A binder for this site on chorismate mutase has to solve a problem of mixed chemistry. The surface is mostly helical, with small alanines and exposed leucines set among charged residues, so a partner must cover the nonpolar patches without stranding a charge away from water.

The target sequence: MKAPSQCRSMTELRQGIDALDRQIVALLRQRQDYIDRAIQLKPAEGLPARIDARVSEVIANVRASALARGLDPDLAASLWRSLIEWSIAREQAELGAGEAGTAAAEPPAIPFPGRPEA

The starting design, an 86-residue minibinder: SLEERELRESAYRVRENFIEYAEEIREDGSVRFAKQLLEQLRWTVGEFQYLARGSAENRQLVKDIAEELFGRIRGVLAEVEARNAQ

Backbone model:
Amino acid sequence: MKAPSQCRSMTELRQGIDALDRQIVALLRQRQDYIDRAIQLKPAEGLPARIDARVSEVIANVRASALARGLDPDLAASLWRSLIEWSIAREQAELGAGEAGTAAAEPPAIPFPGRPEA
Amino acid sequence: SLEERELRESAYRVRENFIEYAEEIREDGSVRFAKQLLEQLRWTVGEFQYLARGSAENRQLVKDIAEELFGRIRGVLAEVEARNAQ
Repeated sequence: MKAPSQCRSMTELRQGIDALDRQIVALLRQRQDYIDRAIQLKPAEGLPARIDARVSEVIANVRASALARGLDPDLAASLWRSLIEWSIAREQAELGAGEAGTAAAEPPAIPFPGRPEA
Repeated sequence: SLEERELRESAYRVRENFIEYAEEIREDGSVRFAKQLLEQLRWTVGEFQYLARGSAENRQLVKDIAEELFGRIRGVLAEVEARNAQ
């Protein structure tokens, strides 16, 4: 895969982006496996699908990581908000209707700065 | 409670992560990154302060972690500014 500065055409550039997108999808699938494992572990520990402190922690972590790597932290927060809400919904579907009450409200628009998405 | 325990555990993990980035700033020398990290810390502290509102122990924990992290990152910013002024 050519570095961005070495791309001589949009065809070469798109090949690089498409290759990265395949890698990102593979990593997201790995993340999904951990979410599926969490479904098995949370009942044994008495944990619900949604843990607000953990949501805030994850968003803080990805924003800081983005800053360190020169990625727009607002983009990172937006992407991980979507991943987190999807993950919570997946966990709630497997943990049953009792957990669904915490997910009934529509989440607000992707936030930044200053408010967690509970 | 479970929520109180989870908050404490998350706060400690957030602390460790911010310490790692503070050290990375010391190496990298970026004033802009340091200032942006301070803004991220301010947001994160606000979130944890709200979540801790029902527990005096957790409010104190969040306060202590926040003071440590702000002090550490501001210290790193001052070091970087002094180095860049040379």

Each candidate was made from the best design so far, the incumbent, and compared with it. All structures and effects on binding were computed from a model of the interface, and none was measured.

The first candidate carried F33K, in the binder's second helix, where phenylalanine lay against target L67 and A68. Compared with the incumbent, it showed essentially no change in predicted affinity and was not kept. The lysine still touched target L67 and hydrogen-bonded to the backbone of A68, while binder Q40 lost its hydrogen bond to target R63. Gains and losses may have cancelled.

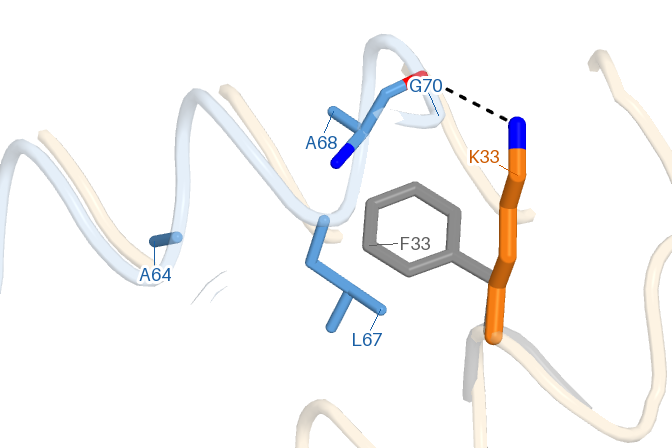
F33K beside target A64, L67, A68 and G70, with the old side chain in gray, the new one in orange and target residues in blue. Only one of the repeated predictions is pictured each time, with dashes for its possible hydrogen bonds; the discussion ignores those that don't recur across predictions.

R13F replaced a first-helix arginine that formed a salt bridge with target E57 while sitting near the like-charged R54. With it, the binder was predicted to hold the target less firmly. No reliable pose emerged, but phenylalanine cannot pair with a carboxylate, so losing the bridge was a plausible cause.

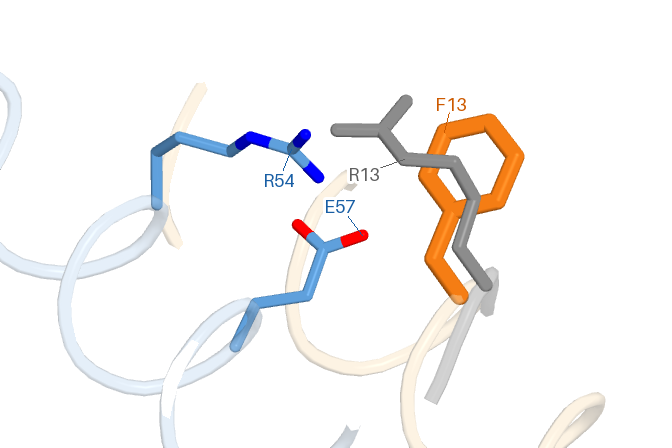
R13F with target R54 and E57.

F48L changed a second-helix ring that only grazed target A53, S56 and E57. With leucine there, modelled binding weakened. The binder could not be placed with confidence, and such light original contacts did little to explain the loss.

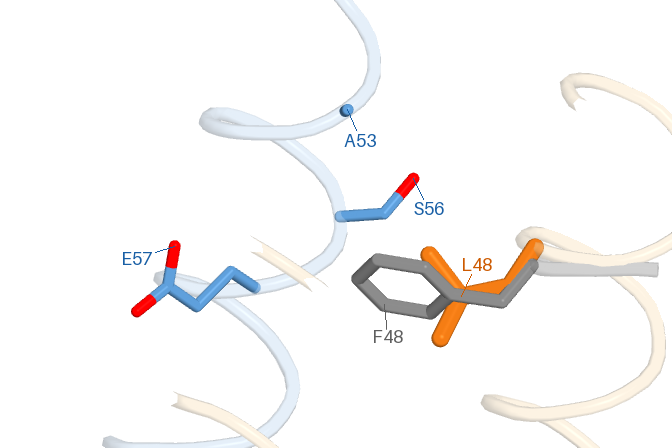
F48L with target A53, S56 and E57.

V14K+T44L+L51T altered three residues that rested on the target: valine on E57, threonine on A60, and leucine on D52 and A53. This candidate was predicted to bind far less strongly than the incumbent. Its pose was uncertain. Longer side chains at binder positions 14 and 44 may have crowded the target helix, though no substitution could be blamed individually.

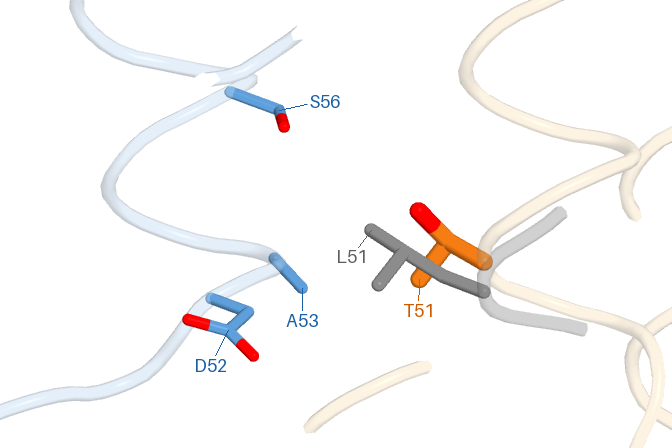
L51T, laid onto the incumbent's pose, with target D52, A53 and S56.

Next came Y21W+Q40W+L51V. The tyrosine covered target A64, S65 and A68, the glutamine met R63 and L67, and the leucine touched D52 and A53. Relative to the incumbent, the candidate showed a large loss of predicted affinity. There was no dependable structure to inspect, but two tryptophans might have been too much bulk for closely set helices.

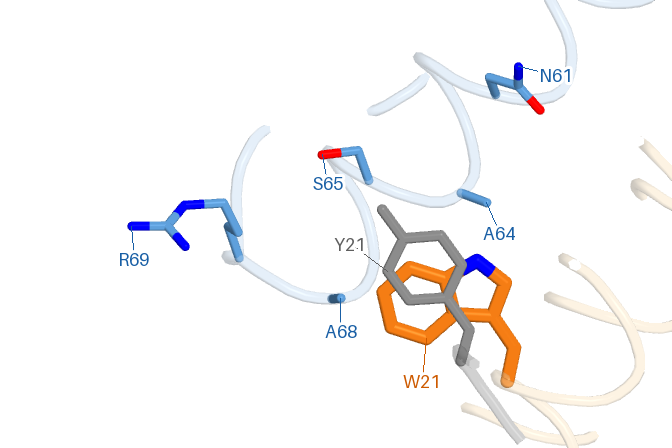
Y21W with target N61, A64, S65, A68 and R69.

Q40I exchanged that same second-helix glutamine, which hydrogen-bonded to target R63 and leaned on both R63 and L67. With isoleucine, the modelled binder held the target far more firmly and became the incumbent. The hydrogen bond was gone, but I40 nestled against target R63, L67 and P73, and binder L37 now reached L67 too. Leucine, proline and the hydrocarbon stem of arginine form a greasy patch, which probably suited a compact nonpolar side chain better than an amide.

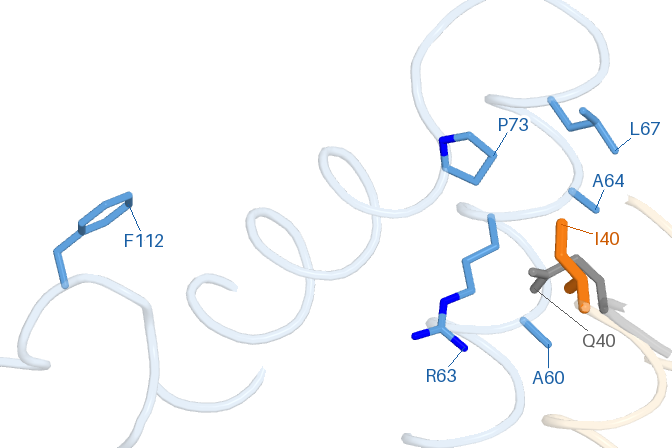
Q40I with target A60, R63, A64, L67, P73 and F112.

E6R reversed the charge of a first-helix glutamate lying against the target's loop residues L47 and I51. Predicted binding weakened sharply. The arginine retained only target L47, and farther along the interface binder W43 came away from target I59 and A60, suggesting that the disturbance spread beyond the loop.

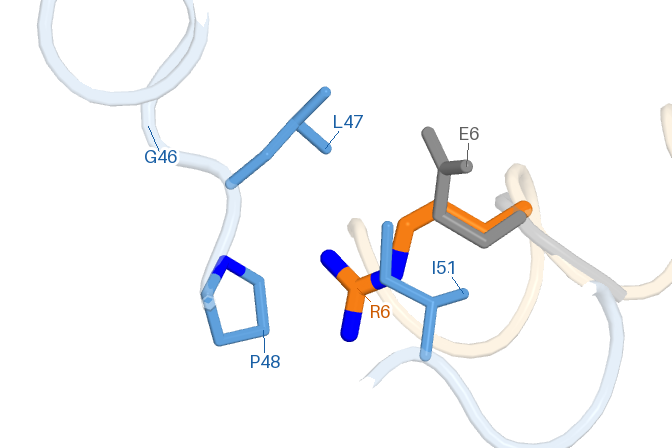
E6R with target G46, L47, P48 and I51, the old binder laid onto the new pose.

R5K+E6Q+L7Q changed that glutamate along with an arginine that had no lasting target contact and a leucine that touched target A53. The candidate was expected to bind about as strongly as the incumbent, which stayed. Both glutamines preserved their predecessors' contacts. Binder position 6 therefore seemed not to require a negative charge, and arginine's length or positive charge may have been the earlier trouble.

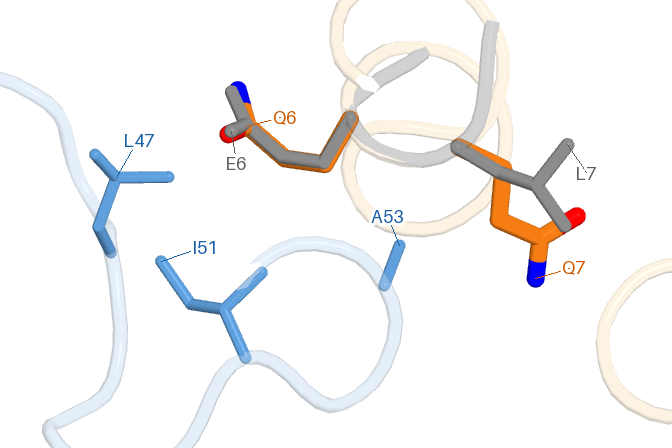
E6Q and L7Q with target L47, I51 and A53.

Y21A+N58L+D64E combined two third-helix substitutions away from the interface with replacement of the tyrosine that spanned target A64, S65 and A68 and hydrogen-bonded to the S65 backbone. Against the incumbent, computed affinity fell. The alanine reached only target A64. Binder N17 and F18 gained contacts while F33 and W43 lost some, so thinner packing may have contributed, although the third-helix changes could also have mattered.

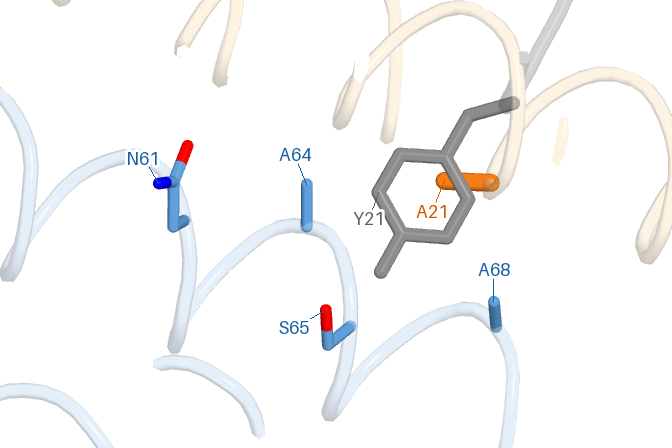
Y21A with target N61, A64, S65 and A68.

V14H+Y21L+T44Y replaced the same tyrosine, plus the valine on target E57 and the threonine on target A60. The binder's predicted hold became far weaker, and no trustworthy pose was found. As in the earlier candidate that enlarged binder positions 14 and 44, crowding was a reasonable but unisolated explanation.

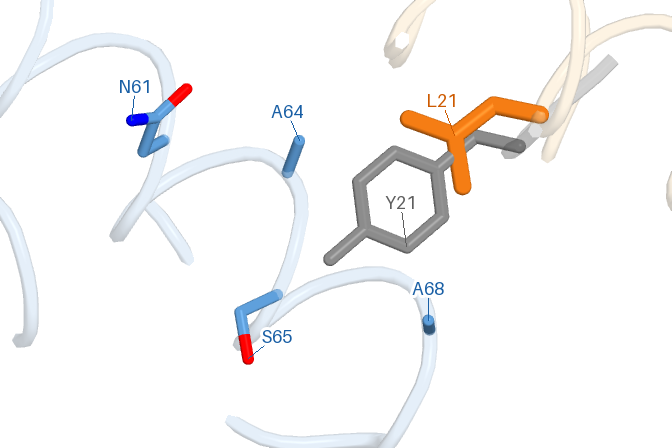
Y21L with target N61, A64, S65 and A68.

Q36L swapped a second-helix glutamine that rested on target L67. With this substitution, binding weakened in the model. Leucine touched the same target residue, so the contacts offered no explanation. Adding hydrophobicity around target L67 was evidently no general recipe.

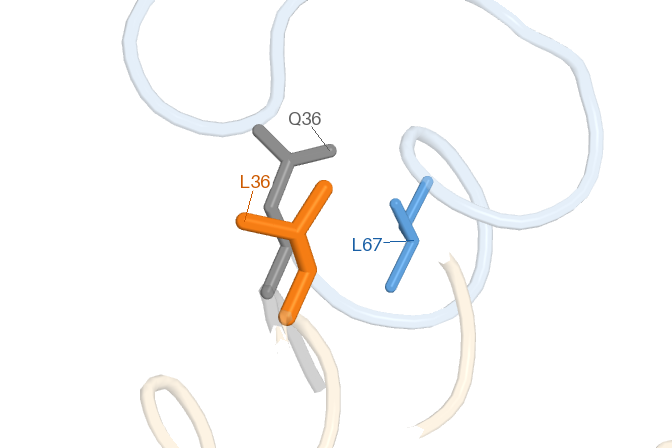
Q36L with target L67.

S10H+I40Q+F48S replaced a serine that touched target A53 and hydrogen-bonded to E57, the isoleucine on target R63, L67 and P73, and a phenylalanine now resting on target E57. The candidate was predicted to bind much less strongly than the incumbent. Its placement was unresolved. Undoing Q40I probably cost something, and disturbing two partners of target E57 may have added to it.

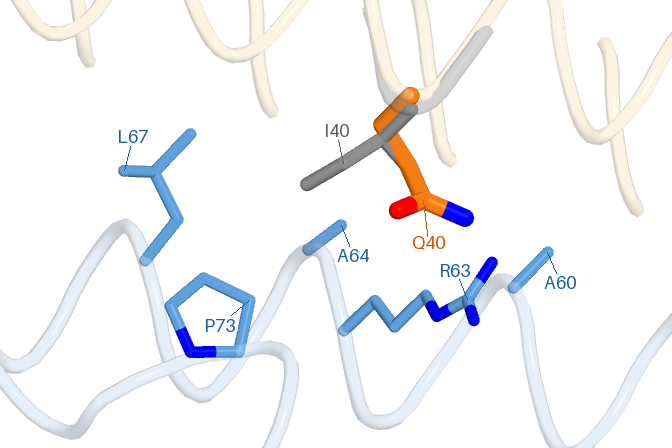
I40Q, laid onto the incumbent's pose, with target A60, R63, A64, L67 and P73.

R13A shortened the arginine that paired with target E57 near R54. Compared with the incumbent, this binder lost predicted affinity. Alanine scarcely reached target E57. Since both a small and a large uncharged replacement had fared worse, the salt bridge seemed to outweigh any repulsion from target R54.

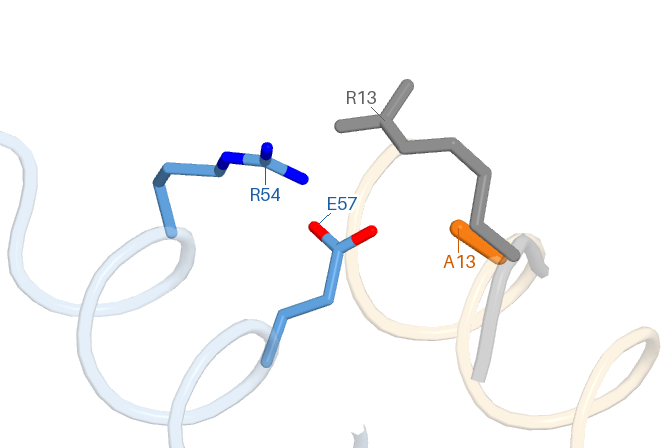
R13A with target R54 and E57.

F33K was then made in the design carrying Q40I, again replacing the ring on target L67 and A68. The binder was predicted to hold the target more firmly, and it became the incumbent. As before, lysine lay along target L67 and hydrogen-bonded to the A68 backbone, a sensible arrangement near a helix end, where carbonyls are exposed. Binder F18 also gained contact with target A60, while Y21 lost its bond to the target's S65 backbone. The outcome may have differed this time because there was no Q40 hydrogen bond to forfeit.

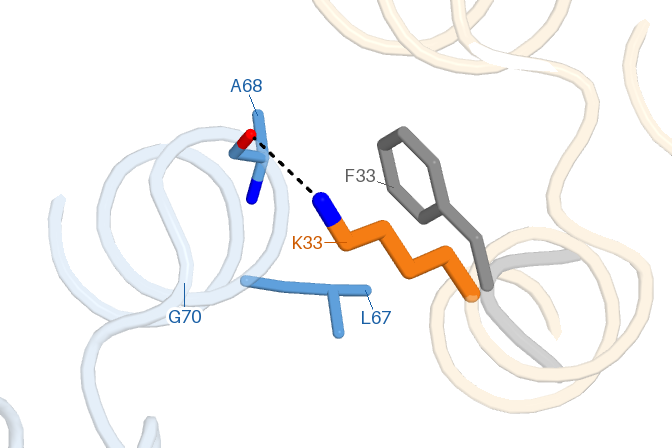
F33K with target L67, A68 and G70.

F18H changed the first-helix ring that covered target A60 and A64. With histidine, computed binding weakened greatly. The new ring touched only target A60, and binder Y21 lost a hydrogen bond to target S65. Two alanine methyl groups offer nothing to a polar ring, which likely made phenylalanine the better match.

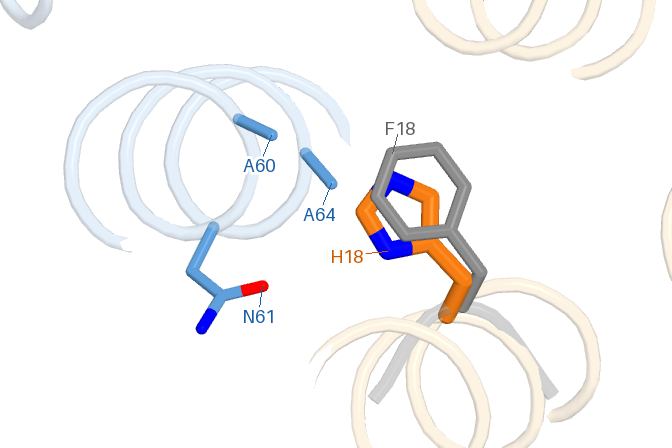
F18H with target A60, N61 and A64.

Y21A+W43D+A78E replaced the tyrosine on target A64, S65 and A68, a second-helix tryptophan on target I59 and A60, and a third-helix alanine with no regular target contact. This candidate was predicted to bind more strongly than the incumbent and took its place. D43 formed a salt bridge with target R63. A21 touched only target A64, but binder N17 added hydrogen bonds to target S65 and the N61 backbone, and binder E24 settled against target A68. The new charge pair may have helped, as may the room left by the tyrosine. Yet Y21A had also appeared in a losing candidate, so the credit belonged to the combination.

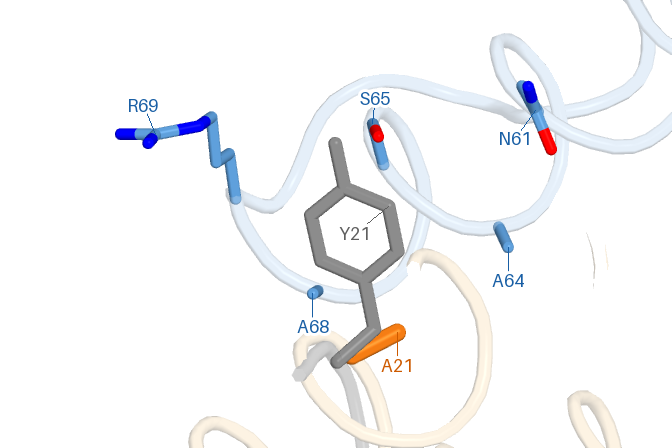
Y21A with target N61, A64, S65, A68 and R69.

N17V replaced the first-helix asparagine that hydrogen-bonded to target N61 and S65. Predicted affinity showed no real change, and the incumbent remained. Valine kept contact with target N61 without any of those bonds. Exposed hydrogen bonds compete with water, which may be why these were dispensable.

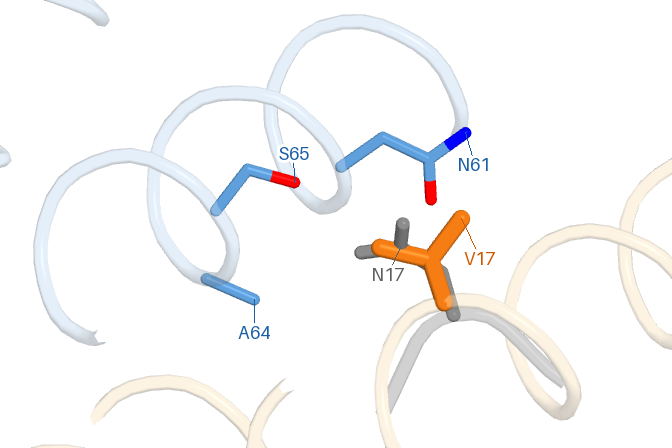
N17V with target N61, A64 and S65.

In L2Q+E24D+L37I, the first leucine had touched target G46 and L47, the glutamate had met target A68 and formed a salt bridge with R69, and the second leucine had covered target A64 and L67. The modelled binder held the target less firmly. Q2 gained a hydrogen bond to the backbone of target E45, but D24 lost the bridge and I37 lost target A64. Binder F18 and I25 also shed contacts. Reduced reach at positions 24 and 37 was one possible cause, even though both substitutions looked conservative.

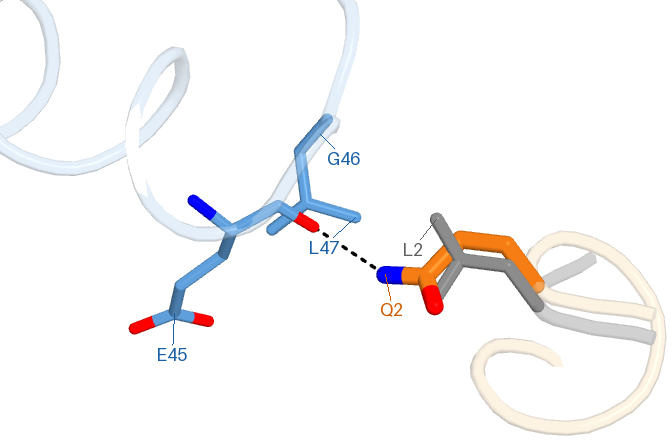
L2Q with target E45, G46 and L47.

G46P changed a glycine in the binder's second helix that made no persistent target contact. Predicted binding held steady, and the substitution was not kept. Proline also stayed clear of the target, while binder E47 lost its packing against target S56. Proline usually strains a helix, and the contacts did not explain its tolerance here.

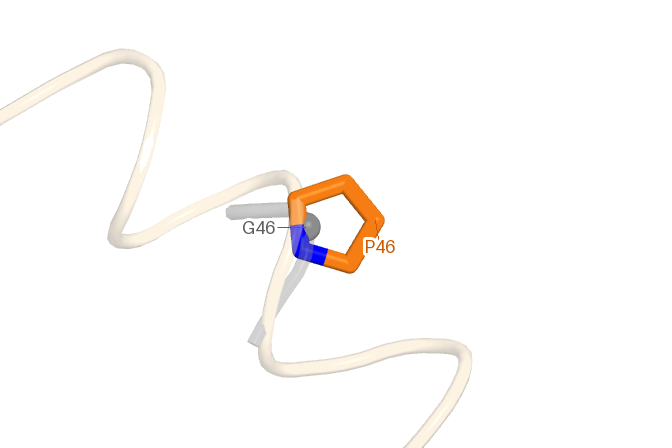
G46P, with the old binder laid onto the new pose and no target residue near enough to draw.

The best design overall carried Y21A+F33K+Q40I+W43D+A78E. It was predicted to bind far better than the start, with a confidently modelled interface.

Its sequence: SLEERELRESAYRVRENFIEAAEEIREDGSVRKAKQLLEILRDTVGEFQYLARGSAENRQLVKDIAEELFGRIRGVLEEVEARNAQ

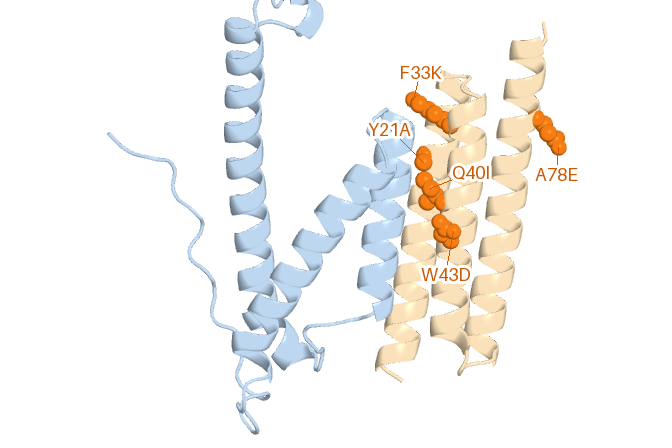
The final complex, with the target in pale blue, the binder in pale orange and the side chains that differ from the start as orange spheres.

The predictions favored a binder that laid two helices along the site and matched its nonpolar patches closely. The clearest preferences were isoleucine at binder position 40, against target R63, L67 and P73, and phenylalanine at 18, over target A60 and A64. Phenylalanine also beat leucine at binder position 48. Around that core, they favored polar side chains with enough reach: arginine at 13 for target E57, glutamine at 36 on target L67 and, once I40 was present, lysine at 33 for the backbone of target A68. With support only from combined substitutions, they also favored aspartate at 43 facing target R63, alongside alanine at 21, and keeping binder E24 and L37.

They disfavored arginine at binder position 6, histidine at 18, leucine at 36 and removal of the charge at 13. More tentatively, they argued against added bulk at 14 and 44, where compact side chains already met the target helix.